A binder for the GATase cobBQ-type domain of cobyric acid synthase from Clostridium tetani had to cover strands rich in nonpolar side chains while accommodating the charged loops around them. Burying nonpolar surface generally favors association, whereas burying a polar group costs its bonds to water.

Target sequence: PIDIAVIKLPRISNFTDFDALKVEEDVSIRYITSKEDFGKPDLLIVPGSKNTIEDLLALRKCGLEEKIKEYSKTGTIIGICGGYQMLGKTLKDPYKVESEELETQGMGLLNVDTVFEKEKVTTRVKANSEDTEVYGYEIHMGICNYKEGAKPLFNIYDENGKKVNRNDGAINEKGNVMGTYIHGVFDGVEF

Starting minibinder, 63 residues: GRRRARFMGLEISREDARELARSLRALLRARREGSPDAEREFRKLLATIIEVERNAERERRRR

Predicted structure:
């Protein structure tokens, strides 16, 4: 059986419930709430967060960040939205939209830096990853900048119906850690 | 965010669950075997996750 583990962020957001998968394909989906729960998953998901910096600091304080870094040596990690940002090198928050911290070090697993901005950006996108095409939503508050040696994950060629040519996401050099802002769930709920 | 109307879980179809599991098993096999295809399989897995999420969200909204 396949063991999929999701980090239970205090302010988790934008995550699909995969319970039906467990029933149909002998796949276990579980949340990790502490370092004692970590185990040896086949796939680790770091989901989105309503406050990326505060949740990253919480993971650091409770010991889960260290577990994630150790797991990254041999495991498979996907970071989504805020989770993607946590996997990078630095997170700068000049407008304090995420926390009181102006700059926070990320987990250092992906060669990207994040700069948070005041406004949330939501766009409908079409993108390619090699021969695979995806349609989804790119949702983020902030911009990830690629550092030297970074490898983009998707090439976005359509944004809200307009032809574009830009990258999203990253994969590490070893090829076992990925992150992206693209997901299949629309998050434009009225307030 | 976490508004009640948006916090309902997404259910995926049996077909999507099978496809996701197949993609995940292909990736894990490629990694265990040291296959040069491992990165391609990983990219495909992520694309499949996004597609499955999108399918589940569209189905919920149609209800």
């Amino acid at each position: 059986p396949i063991d999929i583990a999701v980090i239970k962020l205090p302010r988790i957001s934008n995550f699909t419930d995969f319970d039906a998968l467990k029933v149909e394909e002998d796949v276990s989906i579980r949340y990790i709430t502490s370092k004692e729960d970590f185990g040896k998953p086949d796939l680790l998901i770091v989901p989105g967060s309503k406050n990326t910096i505060e949740d990253l600091l919480a993971l650091r304080k409770c010991g889960l960040e260290e577990k994630i870094k150790e797991y990254s040596k041999t495991g498979t990690i996907i970071g989504i939205c805020g989770g993607y940002q946590m996997l990078g090198k630095t997170l700068k928050d000049p407008y304090k939209v995420e926390s009181e911290e102006l700059e926070t070090q990320g987990m250092g697993l992906l060669n990207v830096d994040t700069v948070f901005e005041k406004e949330k950006v939501t766009t409908r996108v079409k993108a390619n990853s090699e021969d695979t095409e995806v349609y989804g939503y790119e949702i983020h508050m902030g911009i990830c900048n690629y550092k030297e040696g970074a490898k983009p994950l998707f090439n976005i060629y359509d944004e809200n119906g307009k032809k574009v040519n830009r990258n999203d996401g990253a994969i590490n050099e070893k090829g076992n850690v990925m992150g992206t802002y693209i997901h299949g769930v629309f998050d434009g709920v009225e307030f | 965010g976490r508004r009640r109307a948006r916090f309902m879980g997404l259910e995926i179809s049996r077909e999507d669950a099978r496809e996701l599991a197949r993609s995940l098993r292909a990736l894990l096999r490629a990694r265990r075997e040291g296959s040069p295809d491992a990165e391609r399989e990983f990219r495909k897995l992520l694309a499949t996750i996004i597609e499955v999420e999108r399918n589940a969200e569209r189905e919920r909204r149609r209800r």

All structures, and the direction of every change in binding, were computed and were not checked by measurement. Substitutions refer to the binder, and each variant was compared with the best design up to that point, called the working design.

The first variant combined E53->Q and E57->D in helix 2. E53 had hydrogen-bonded to target T16 and the G184 backbone, and both glutamates had touched target V185. The pair seemed not to matter for predicted binding and was not kept. Q53 lost T16 but retained the G184 bond, while D57 added one to the target F186 backbone, possibly an even exchange.

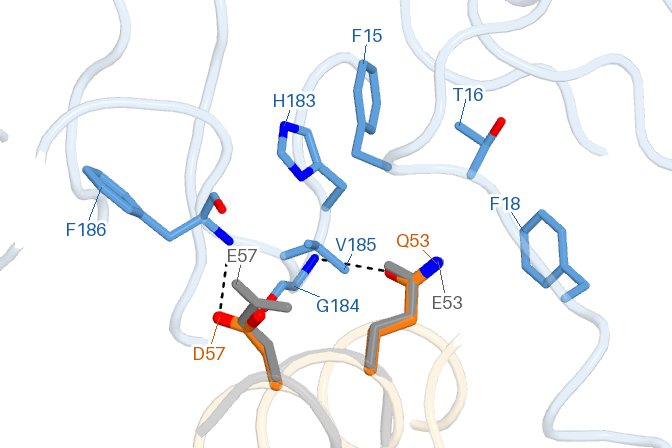
E53->Q and E57->D are shown near target T16, G184, V185 and F186, with old side chains gray, new ones orange and target residues blue. Each close-up shows one of several predicted models, with close polar atoms joined by dashes; the text goes by what most predictions agree on, which may be fewer bonds.

R6->P replaced a strand 1 arginine that lay against target V189. The computed verdict was inconsequential, and the working design stood. Proline met target N14 and K50 instead, suggesting that this strand could settle in more than one place.

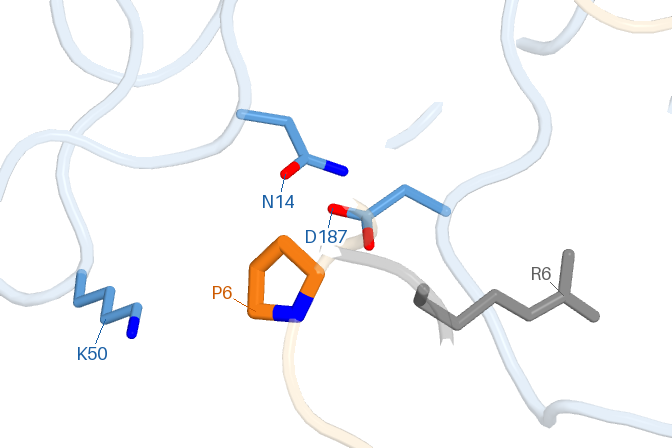
R6->P is shown near target N14, K50 and D187, with the old binder laid onto the new pose.

F42->M replaced a helix 2 ring that rested on target T76, I78, N176, V177 and M178. Taken on its own, it appeared to disfavor modelled binding and was discarded. Methionine kept these contacts except I78, and its flexible chain may have filled the patch less well in this pose.

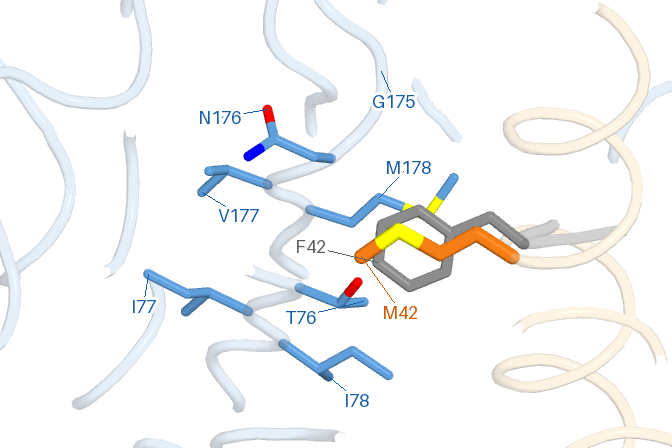
F42->M is shown beside target T76, I78, N176 and M178.

In helix 1, R25->S and L28->V shortened residues that both touched target I2. R25 had also bonded to the target E25 backbone, and L28 had met target D42. Predicted binding stayed level, and neither was retained. Serine only grazed I2 and valine kept just D42, so the lost contacts probably contributed little or were offset elsewhere.

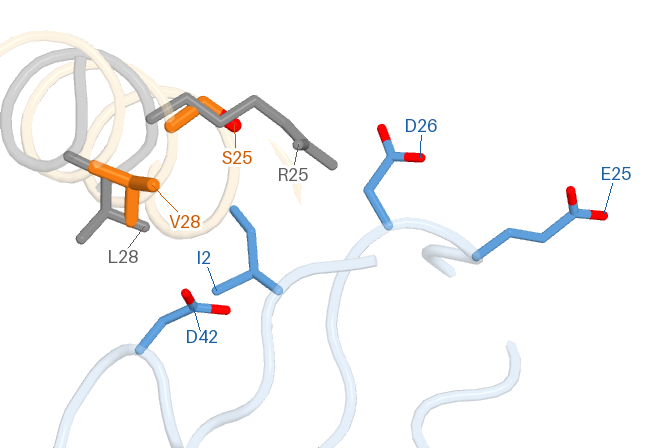
R25->S and L28->V are shown with target I2, E25, D26 and D42.

R43->Q, I49->V and R54->S came together in helix 2. R43 had formed a salt bridge with target E130 and hydrogen bonds to S129, P152 and L153. Binder I49 had grazed target F18 and I78, and R54 had lain on target Y135 and G184, near the like-charged R124. The set seemed to help predicted binding and became the working design. The pose shifted, leaving Q43 on target S129 and M178, V49 barely reaching I78, and S54 on G184. Reduced bulk or charge repulsion may have allowed a better seating, but no substitution could be credited individually.

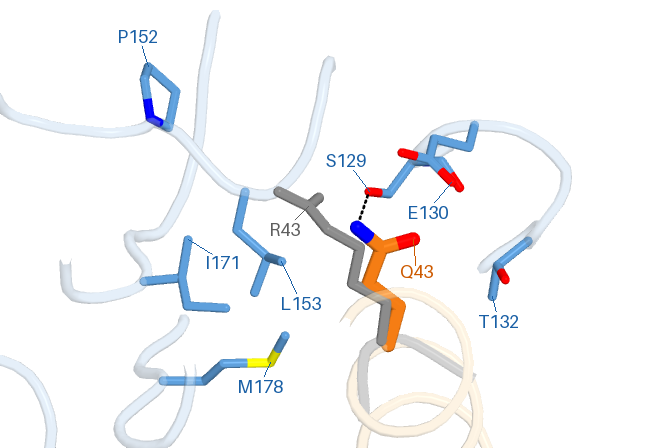
R43->Q is shown among target S129, E130, L153 and M178.

A47->V enlarged a helix 2 residue that scarcely reached target T132, E133 and V134. The computed verdict was slightly beneficial, and valine was carried forward. It lay against target V134 and F154, where its added methyl groups probably filled a small nonpolar gap.

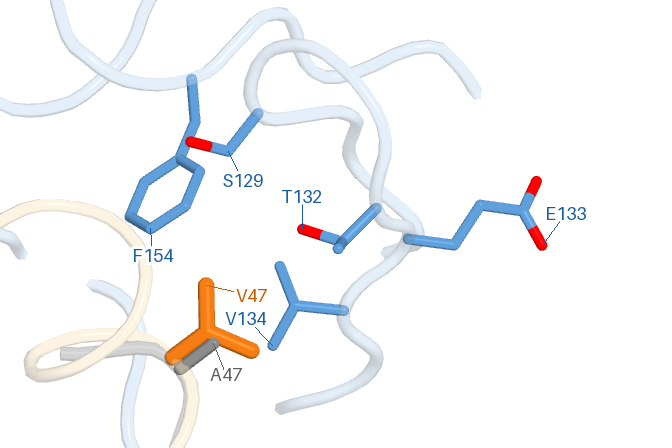
A47->V is shown with target T132, V134 and F154.

A5->V enlarged a strand 1 residue touching target V23. By itself it appeared binding-neutral in the prediction and was set aside. Valine met target K22 and I29 instead, apparently trading one modest contact surface for another.

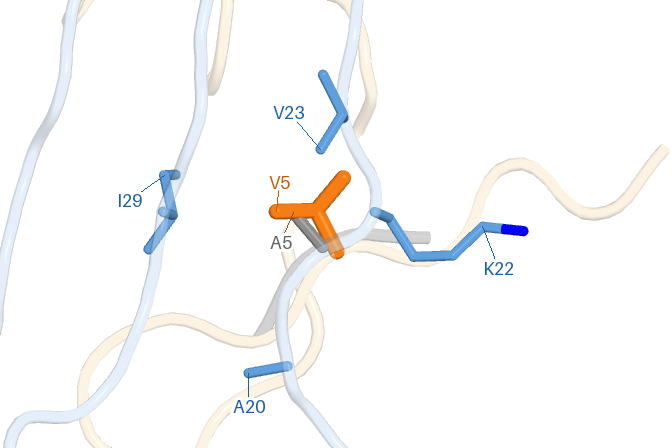
A5->V is shown near target K22, V23 and I29.

Another variant joined A5->V and R6->P with Q43->V. A5 had touched target V23, R6 had grazed target I29 and Y31, and Q43 had bonded to target S129 and touched M178. Predicted binding rose slightly, and all three entered the working design. V5 contacted target V23 and I29, P6 met F18, and V43 nestled among S129, T132, F154 and M178. Broader nonpolar contact was a plausible cause. Although the strand substitutions had been neutral separately, Q43->V was not tested alone, so the gain belonged to the combination.

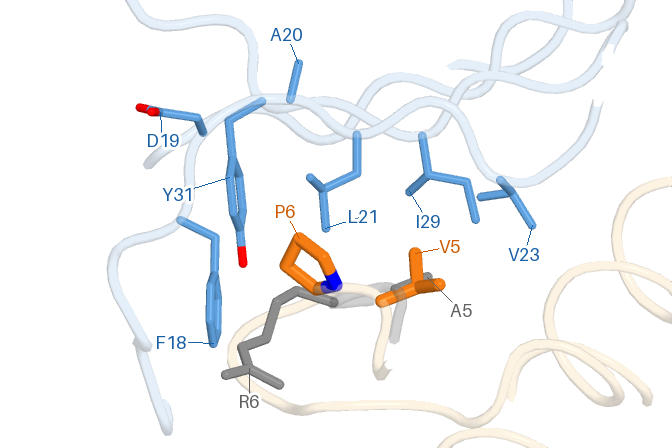
R6->P and A5->V are shown with target F18, V23, I29 and Y31.

R18->Q in helix 1 was combined with F42->M and V43->R. R18 had formed a salt bridge with target E24, F42 had covered target T76, I78 and G175 through M178, and V43 had occupied the patch beside target F154. The set seemed to hurt predicted binding and was dropped. In a shifted pose, Q18 bonded to target E25, M42 lost I78 and G175, and R43 paired with E130 but left F154. The new polar contacts may not have repaid the lost packing, although the individual effects were unresolved.

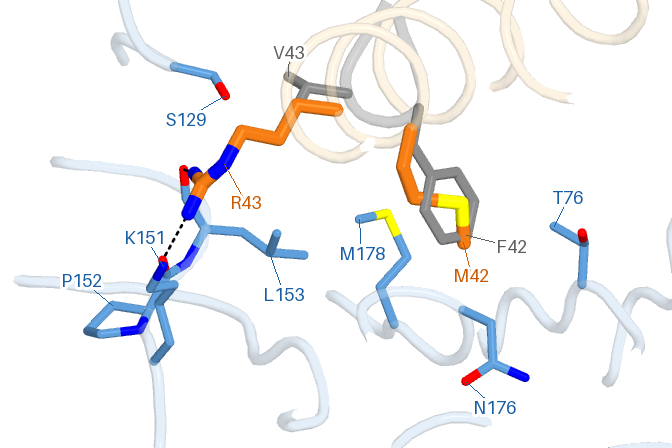
F42->M and V43->R are shown among target T76, S129, L153 and M178.

E11->W in strand 2 accompanied V43->L and I50->L in helix 2. E11 had touched target F18, V43 target S129, T132, F154 and M178, and I50 target V134, I182 and H183. The computed effect was inconsequential, and none was kept. Tryptophan still met only F18, L43 retained S129 and F154, and L50 exchanged V134 for T180. The leucines presumably preserved enough nonpolar contact.

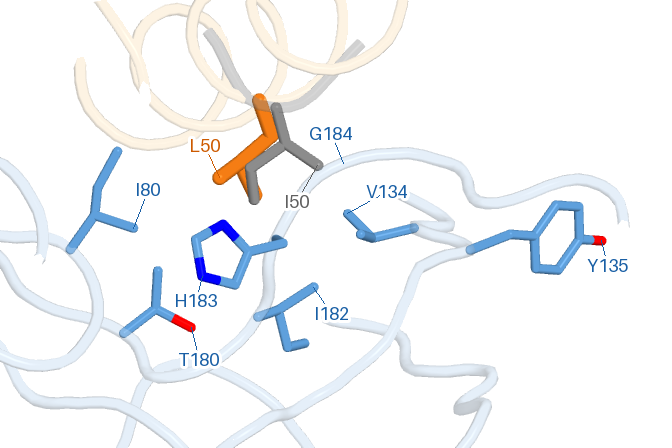
I50->L is shown with target V134, T180, I182 and H183.

F42->M was then tried alone in the current working design, where the ring spanned target T76, I78 and G175 through M178. Here it appeared neutral for modelled binding, and phenylalanine stayed. Methionine again lost I78, along with G175. The contacts did not explain the difference from the earlier single substitution, whose cost apparently depended on the surrounding design.

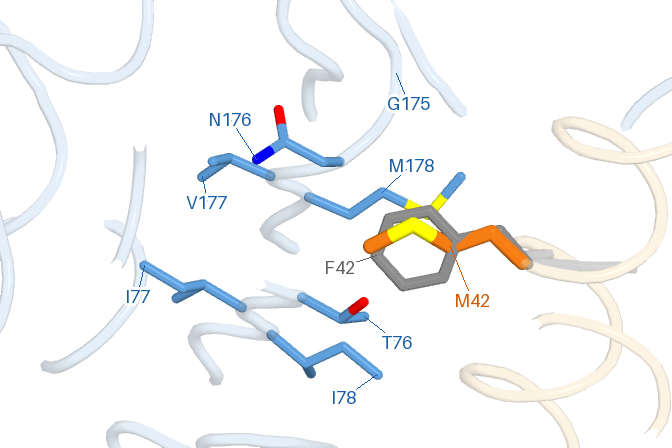
F42->M is shown against target T76, I78, G175 and M178.

E53->Q was paired with S54->R, which restored the starting arginine. E53 had bonded to the target G184 backbone and touched V185, while S54 had touched only G184. Predicted binding rose slightly, and both were adopted. Q53 kept the backbone bond, and R54 lay along target Y135 and hydrogen-bonded to its backbone. That added contact may have helped, but arginine had also been removed in an improved variant, so its value probably depended on pose and neighbors.

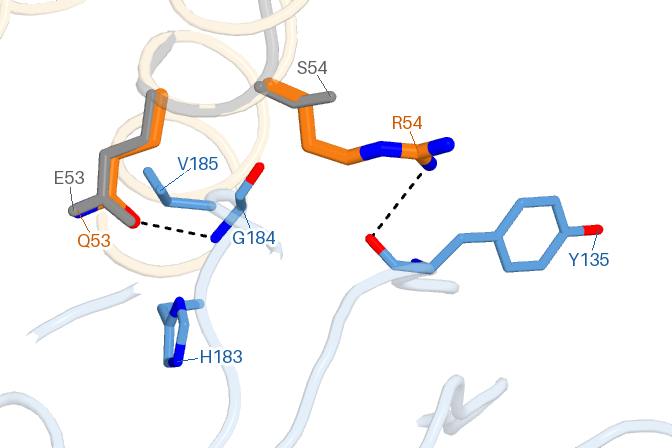
E53->Q and S54->R are shown near target Y135, G184 and V185.

R14->H and R25->I in helix 1 were combined with F42->L. R14 had formed a salt bridge with target E24, R25 had touched target I2 and bonded to the D26 backbone, and F42 had covered the patch around target I78 and M178. Together they seemed to hurt predicted binding severely and were rejected. H14 touched target V23 without the salt bridge, I25 kept only I2, and L42 reached only N176 and M178. Losing polar anchors and aromatic packing at once probably explained the large decline.

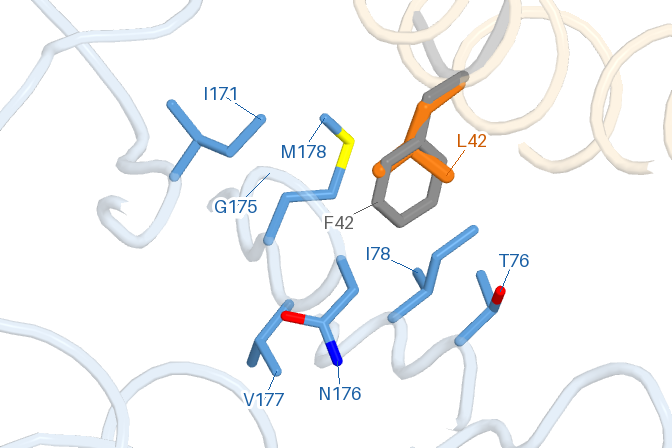
F42->L is shown beside target T76, I78, N176 and M178.

M8->L in a binder loop came with L28->N and R40->K in the helices. M8 had reached target V6, I45, P47 and I80 and bonded through its backbone to target Y31. L28 had touched target D42, and R40 had paired with target D131. The computed verdict was detrimental, and the working design stood. Lysine preserved the salt bridge, but N28 only skimmed target I2 and D42, and L8 retained only V6. Branched leucine may have lacked methionine's reach, though that substitution was not isolated.

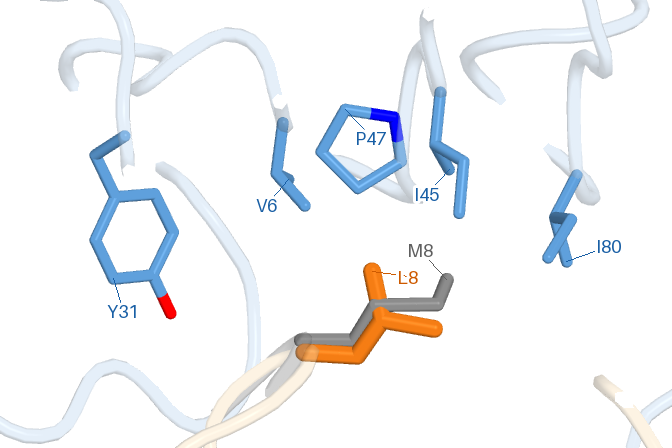
M8->L is shown with target V6, Y31, I45, P47 and I80.

G9->S added a side chain to a loop residue whose backbone had bonded to target Y31. Taken alone, it appeared to disfavor predicted binding and was not kept. Serine bonded to target T16 instead, the pose shifted, and binder V5, P6 and F7 lost contacts with target I29, F18 and V6, respectively. Glycine's small size or backbone freedom probably helped seat the adjoining strand.

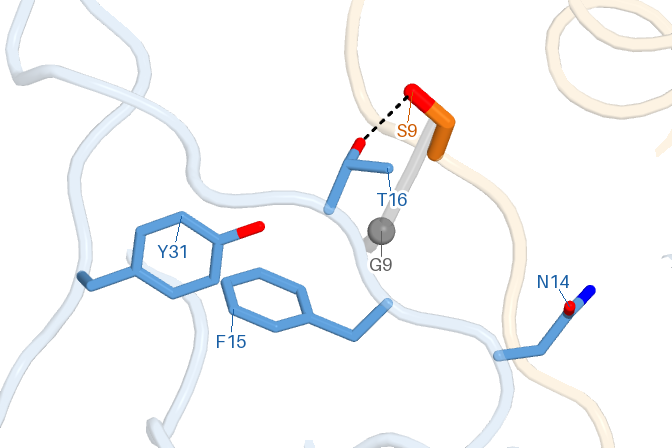
G9->S is shown near target N14, F15, T16 and Y31.

The best design overall was the one formed by adopting E53->Q and S54->R. It differed from the start by A5->V, R6->P, R43->V, A47->V, I49->V and E53->Q, and it was predicted to bind far better, with a confidently modelled interface.

Final sequence: GRRRVPFMGLEISREDARELARSLRALLRARREGSPDAEREFVKLLVTVIEVQRNAERERRRR

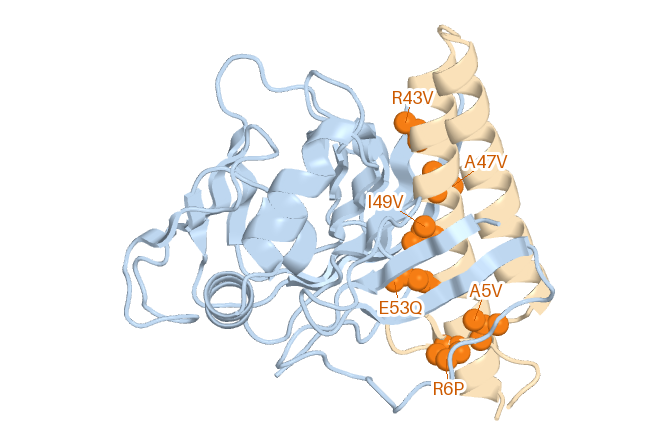
The whole final complex is shown with the target pale blue, the binder pale orange and side chains that differ from the start as orange spheres.

The predictions favored a nonpolar face on binder helix 2, with phenylalanine at 42 over target I78 and M178, compact valines at 43 and 47 beside target F154, and aliphatic residues at 45, 46 and 50. A second nonpolar patch came from binder V5, P6, F7 and the long M8, followed by glycine at 9, while L24 in helix 1 covered target I2, I4 and L43. Around these, the favored design paired binder R14 and R18 with target E24, E39 with target K151, R40 with target D131 and R60 with target D187, and its Q53 and R54 bonded to the target backbone. Several of these positions were never varied. The predictions disfavored serine at 9 and, depending on context, methionine at 42. On the evidence of combined substitutions only, they also argued against leucine at 8 or 42, asparagine at 28, arginine at 43, and removing the salt bridges to target E24.